# Mutating a minibinder against an alpha/beta hydrolase

The target is an alpha/beta hydrolase.

Target sequence: MTRSQGSDIMRVLFAHGFEGGPDGSKPTYMRDVLGWDVTSPVMSDLGWSIEDQTEVLLKLIDNGEYDLVIGSSMGGLAAANASGMREDLAFKMVLIAPAFGLYNSWENLTEEELDSWREEGIRRYSGFELEIDLGWDFMEAARRMSWPEIKHRTTIIHGSKDDVVPLEVSQRVSEGSDLVDLVVIDDGHRMKECLSQLADIASSLMSC

Starting binder sequence: MSSSISERLLEAIERILASRGGKDPRAIDYAEDYFEEFIEALKKDGLLSEEEIEEFREEFEELIKFIQQ

Predicted starting complex, target first:
Amino acid sequence: MTRSQGSDIMRVLFAHGFEGGPDGSKPTYMRDVLGWDVTSPVMSDLGWSIEDQTEVLLKLIDNGEYDLVIGSSMGGLAAANASGMREDLAFKMVLIAPAFGLYNSWENLTEEELDSWREEGIRRYSGFELEIDLGWDFMEAARRMSWPEIKHRTTIIHGSKDDVVPLEVSQRVSEGSDLVDLVVIDDGHRMKECLSQLADIASSLMSC
Amino acid sequence: MSSSISERLLEAIERILASRGGKDPRAIDYAEDYFEEFIEALKKDGLLSEEEIEEFREEFEELIKFIQQ
Repeated sequence: MTRSQGSDIMRVLFAHGFEGGPDGSKPTYMRDVLGWDVTSPVMSDLGWSIEDQTEVLLKLIDNGEYDLVIGSSMGGLAAANASGMREDLAFKMVLIAPAFGLYNSWENLTEEELDSWREEGIRRYSGFELEIDLGWDFMEAARRMSWPEIKHRTTIIHGSKDDVVPLEVSQRVSEGSDLVDLVVIDDGHRMKECLSQLADIASSLMSC
Repeated sequence: MSSSISERLLEAIERILASRGGKDPRAIDYAEDYFEEFIEALKKDGLLSEEEIEEFREEFEELIKFIQQ
């Protein structure tokens, strides 16, 4: 059943990355240039772990209707996890440099640092704009939720020069699923070149 | 509505600056990063002419000068 006349505006749920926020460049471009109806939650509202962030998305997709769920980096991993848990909902996904393999790549910690975190139960995260304490449950969730099964038609867009999340994680996911296409662009982890790709990717997905 | 695109983007940048304390050097760096990202995307999407993009750059530069004074 198609939507009613006059409701052809793309409805988007956007999941920002770990150090990002709901008012970043990507949701801004989608909203103000592409004219999309963008819901952009604060992904840390329930906590910082991938399990907490996935729950933010689950609550929204259970209570709203979205054409696209778009996630960046850790928000992309959260969107992929939500897809695996809600096979029967009818949305499609765009994943921007999604953080598959989160457990193995988080800050490149040594075994000693991991053991210390587990023993002490808490570890300080000091990012560019973020200073928080992360409980060991963050890593426990990452271990369980690094490689979700995607249940919705999805395009992954990933930069070939990404030095934070290696392109290989997206190659693995795409090769493992008939639902997932991979678009590689000449970009780094910030994916600054992806804005101009979004309209064409969305149009291609909606025509499937 | 191409003339309103730069106005909406400039307003978004102004909101980011306001939320981060306005004159904080990190906020200005962030605004400049957003502006350059938007300019590159607008060029590739062909949504603004070169003249409209140059006008947008001038408006952004005036905003930054105003905040820094």

All structures and binding outcomes described here are computed predictions, not experimental measurements.

## Design 1: L42A/L47S

It would seem that L42A/L47S leaves predicted affinity far lower than that of the starting binder, our first working design. Binder L42, in helix 2, normally rests against target Y29 and V33, while the loop residue L47 grazes the same patch. The variant cannot be placed reliably on the target. Shortening both leucines probably removes useful hydrophobic surface, although their separate contributions are unknown.

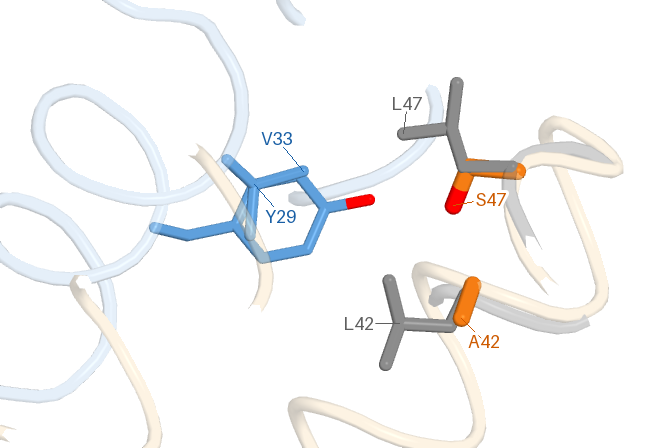
L42A/L47S near target Y29 and V33, with the variant laid onto the earlier pose, old side chains gray, new ones orange and target residues blue. In every panel, a dashed line is a polar contact in that particular model; a bond that most other predictions lack is treated as absent in the text.

## Design 2: E37D

The E37D variant shows greatly reduced predicted binding. From helix 2, binder E37 hydrogen-bonds to target S25, forms a salt bridge with K26 and lies against K192 and L195. With aspartate, no dependable binding arrangement emerges. The charge is conserved but the side chain is a methylene shorter, which suggests that reach matters here.

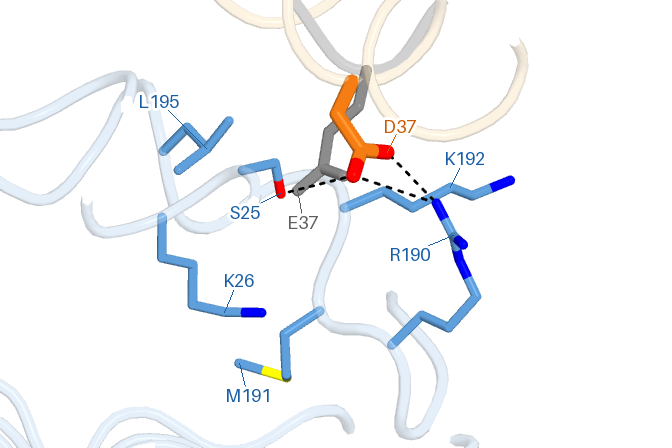
E37D with target S25, K26, R190, M191, K192 and L195.

## Design 3: S19R

Swap in S19R and the binder is expected to bind much like the working design. Binder S19, in helix 1, has no persistent target contact, whereas arginine reaches target D23 and forms a salt bridge. An added ion pair need not help, perhaps because desolvating and ordering a flexible side chain offsets the attraction. S19 stays.

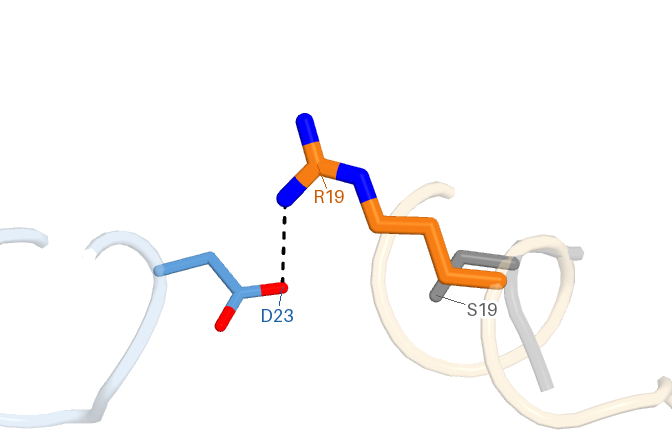
S19R with target D23.

## Design 4: D29R/F66R

The complex formed with the binder bearing D29R/F66R is predicted to be tighter than with the working design. Neither binder position, 29 in helix 2 or 66 in helix 3, touches the target consistently before or after mutation, so contacts do not explain the gain. The added positive charge might alter long-range electrostatics or the binder's own fold, but neither mutation can be credited individually. Both enter the working design.

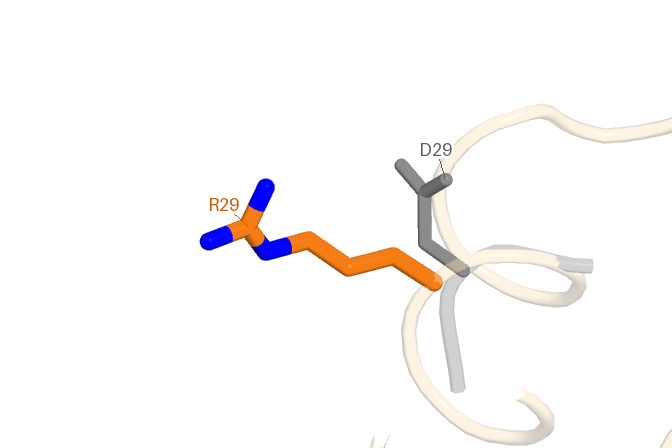
D29R, with no target residue close enough to be drawn.

## Design 5: R8K/I16V

In this binder, R8K/I16V does not appreciably alter predicted binding. Both positions lie in helix 1. Binder R8 rests against target D32 and hydrogen-bonds to its backbone; lysine keeps the packing but loses the bond. Valine at binder position 16 only brushes target D23, as isoleucine does. The backbone hydrogen bond therefore appears dispensable, at least in this combination. The working design is unchanged.

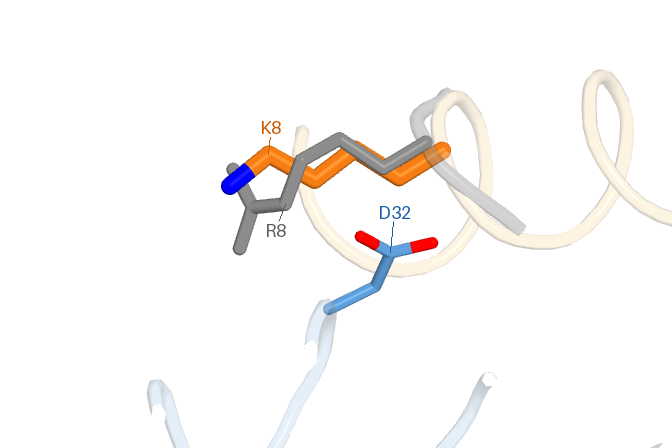
R8K with target D32.

## Design 6: L9K/Y34R

It would seem that L9K/Y34R leaves modelled affinity much lower. Binder L9, in helix 1, touches target V33, and binder Y34, in helix 2, lies over target G24 and S25. The variant has no well-defined position on the target. Both mutations put a flexible, charged side chain where an uncharged one provides packing, and either could be responsible. Neither is kept.

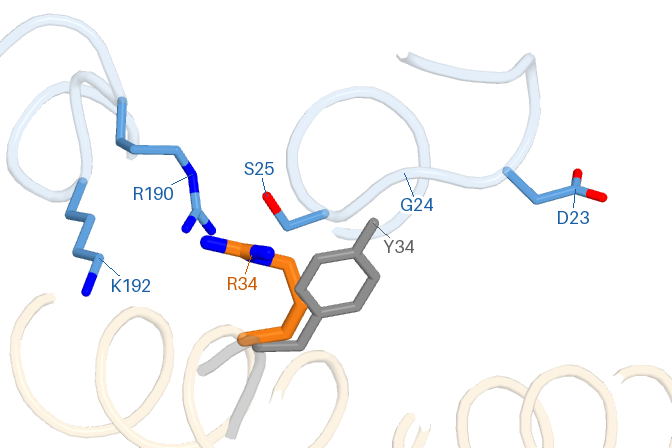
Y34R near target D23, G24, S25, R190 and K192, with the variant laid onto the earlier pose.

## Design 7: E37D with R29 and R66 present

The E37D variant, now built on the updated working design, again shows sharply reduced predicted binding. This time its contacts can be examined. Binder D37 gives up the glutamate's interactions with target S25, K26, K192 and L195 and instead forms a salt bridge with target R190, against which binder D33 now also packs. The new pairing apparently cannot replace what the longer side chain reaches, so E37 stays.

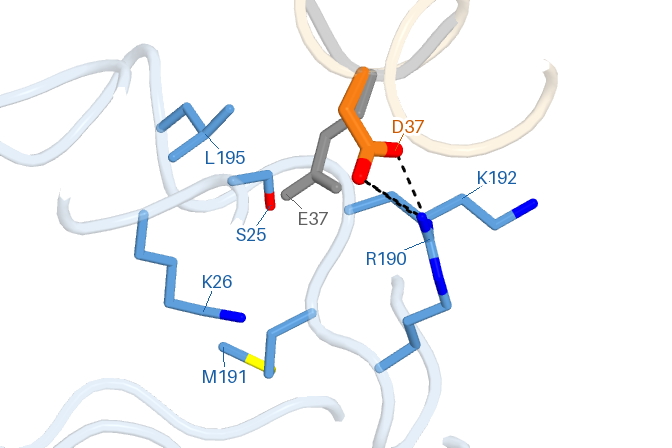
E37D in the updated binder, with target S25, K26, R190, M191, K192 and L195.

## Design 8: Y34K

Swap in Y34K and the binder ends up far weaker in the prediction. Lysine still touches target S25, but loses the tyrosine's contact with G24 and brings a positive charge close to target R190. Elsewhere, binder R26 loses its packing and backbone hydrogen bond with target F128, and binder Y30 also parts from F128.

Lost ring packing and charge repulsion plausibly disturb this whole end of the interface. The same reasoning could apply to the arginine in design 6. Y34 is retained.

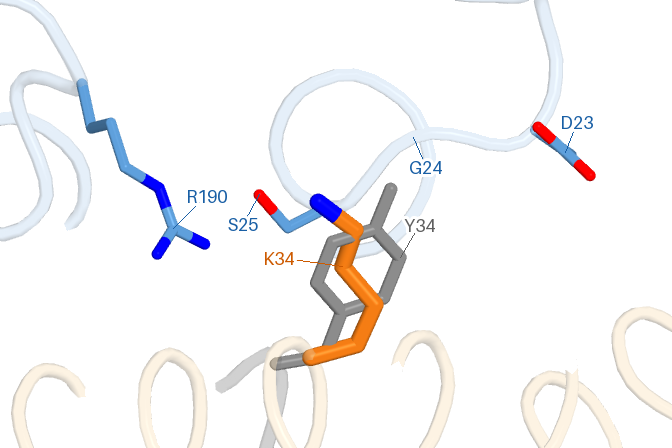
Y34K with target D23, G24, S25 and R190.

## Design 9: D33N/L42D

The complex formed with the binder bearing D33N/L42D is predicted to be much looser than with the working design. No trustworthy pose is obtained. In helix 2, D33N removes the charge that pairs with target R190, while L42D puts a carboxylate where leucine meets target Y29 and V33. Breaking a salt bridge and burying a charge could each be costly, and this design cannot distinguish them. Both are discarded.

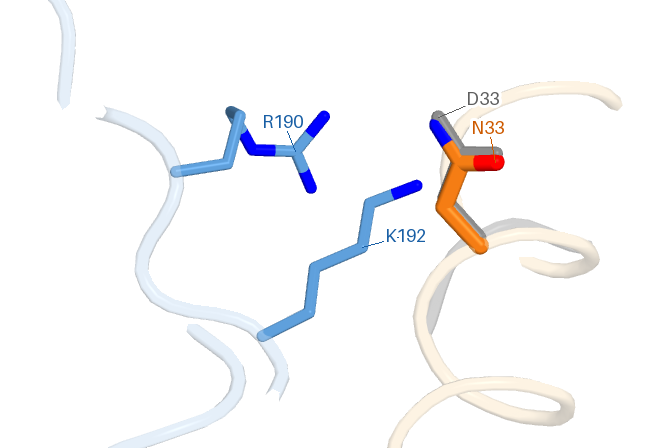
D33N near target R190 and K192, with the variant laid onto the earlier pose.

## Design 10: L9W/R20Y

In this binder, L9W/R20Y strongly reduces predicted binding and leaves the placement on the target uncertain. Tryptophan may be too bulky for the space that binder L9 occupies beside target V33. Farther along helix 1, tyrosine cannot reproduce the salt bridge between binder R20 and target E129. Either change might account for the loss, and neither is carried forward.

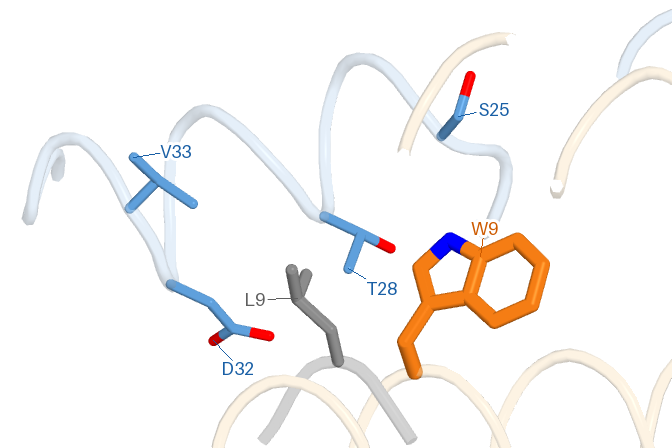
L9W with target S25, T28, D32 and V33.

## Design 11: L9V

It would seem that L9V alone leaves predicted affinity far lower. Valine loses the leucine's contact with target V33 and only skims target T28. Meanwhile binder F38, in helix 2, picks up V33 and loses target L195, as though the packing shifts to fill a gap.

Hydrophobicity alone is evidently insufficient at binder position 9. Together with the lysine and tryptophan designs, this result suggests a need for leucine's particular size and shape, so L9 stays.

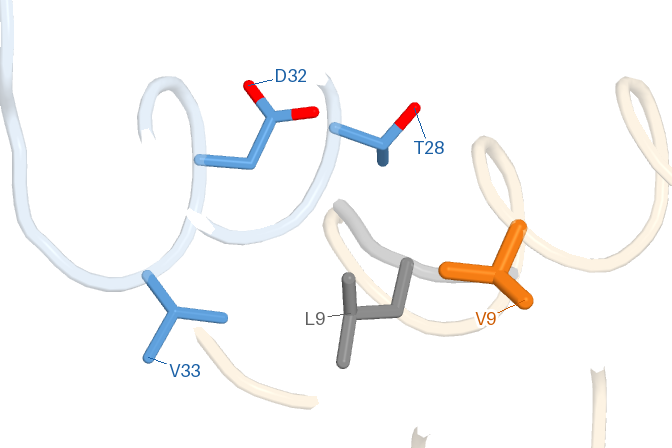
L9V with target T28, D32 and V33.

## Design 12: A41S/L42E

The A41S/L42E variant shows much poorer predicted binding, without a credible bound arrangement. Binder A41 normally nestles against target Y29 and L195, and its helix 2 neighbor L42 against target Y29 and V33. A hydroxyl and a carboxylate would probably be poorly solvated in this largely nonpolar patch. Both are set aside. Every design replacing L42 so far fares badly, though each also carries another mutation.

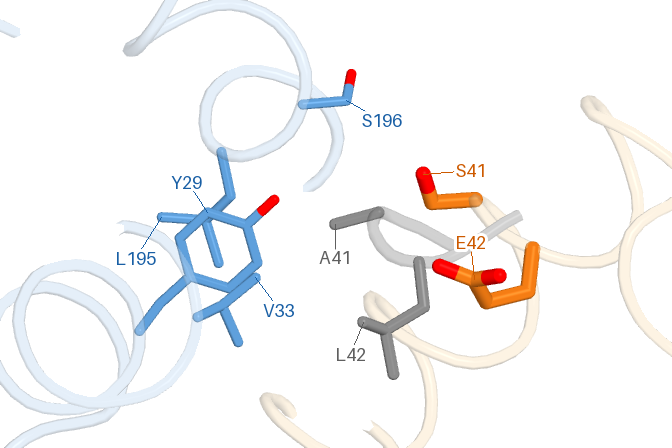
A41S/L42E with target Y29, V33, L195 and S196.

## Design 13: I16F

Swap in I16F and the binder ends up a stronger binder, according to the prediction. Like isoleucine, phenylalanine at this helix 1 position makes only glancing contact with target D23, so the contacts offer no clear explanation. The larger ring may fill space at the interface edge or support the binder's helices. F16 joins the working design.

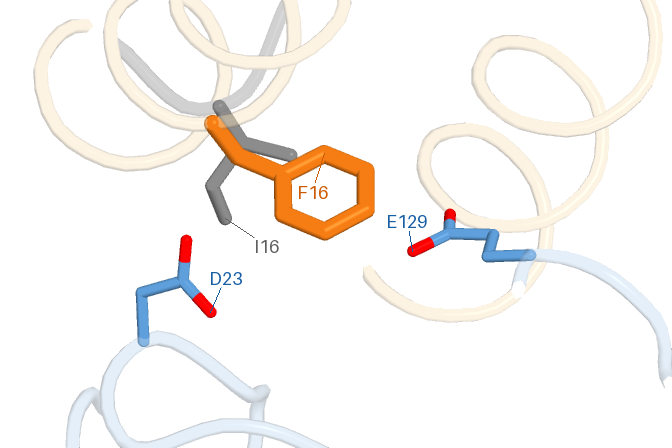
I16F with target D23 and E129.

## Design 14: Y30R

The complex formed with the binder bearing Y30R is predicted to be tighter than with the working design. Binder Y30, in helix 2, lies against target F128 and E129. Arginine keeps the F128 contact, and binder R26 now touches E129 instead. Arginine can pack against an aromatic ring, and its charge may suit this acidic neighborhood, although R30 forms no salt bridge with the target. The mutation is adopted.

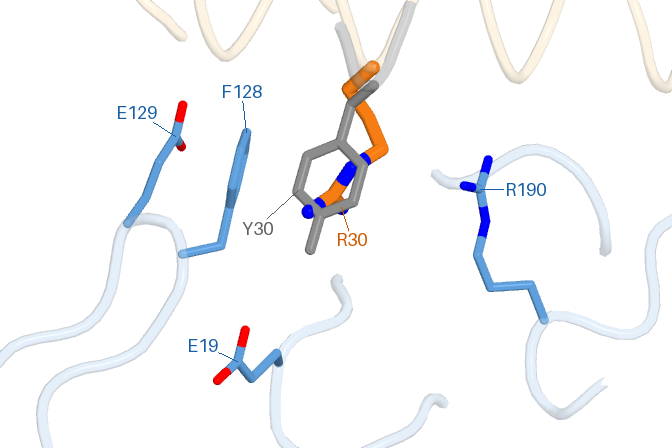
Y30R with target E19, F128, E129 and R190.

## Design 15: R15L

In this binder, R15L markedly reduces predicted binding. Binder R15, in helix 1, only just reaches target D32, and leucine has no lasting target contact. Binder L42 also loses its contact with target V33. The small direct contact hardly explains so large an effect; arginine may help position the helices or attract the acidic D32. R15 is retained.

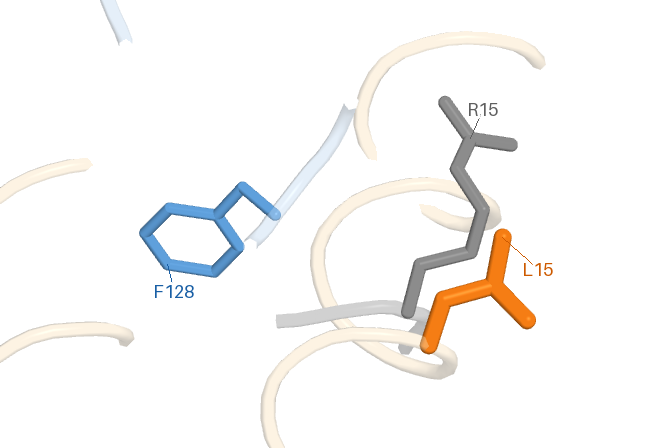
R15L with target F128, the old binder laid onto the new pose.

## The resulting binder

The best design overall is design 14, which carries I16F/D29R/Y30R/F66R. It is predicted to bind far better than the starting binder, with a confidently modelled interface.

Final binder sequence: MSSSISERLLEAIERFLASRGGKDPRAIRRAEDYFEEFIEALKKDGLLSEEEIEEFREEFEELIKRIQQ

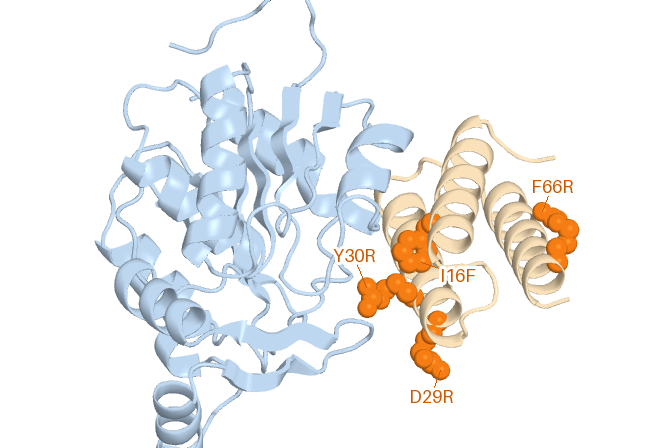
The whole final complex, with the target pale blue, the binder pale orange and side chains that differ from the start as orange spheres.

## What this target wants from a binder

The predictions favor a closely fitted nonpolar center. Binder F38, A41 and L42 cover the patch formed by target T28, Y29, V33 and L195, with binder L9 also meeting V33. The case for leucine at position 9 rests on a single mutation, that for A41 and L42 on paired mutations, and that for F38 on contacts alone.

Beside this center, they favor glutamate at binder position 37, long enough to reach target S25 and K192, and tyrosine at position 34, over target G24 and S25. Polar contacts surround these in the final model: binder D33 pairs with target R190, binder K44 with target E193, and binder R20 now with target D23, while binder D45 hydrogen-bonds to target Y29. Binder R26 and R30 lie against target F128.

At the margins, the predictions favor phenylalanine at binder position 16, arginine at 15 and 30, and the R29/R66 pair, often for reasons the contacts leave open. They argue against shortening binder L9 or E37, adding polar groups to the nonpolar center, or placing a positive charge at binder position 34 beside target R190.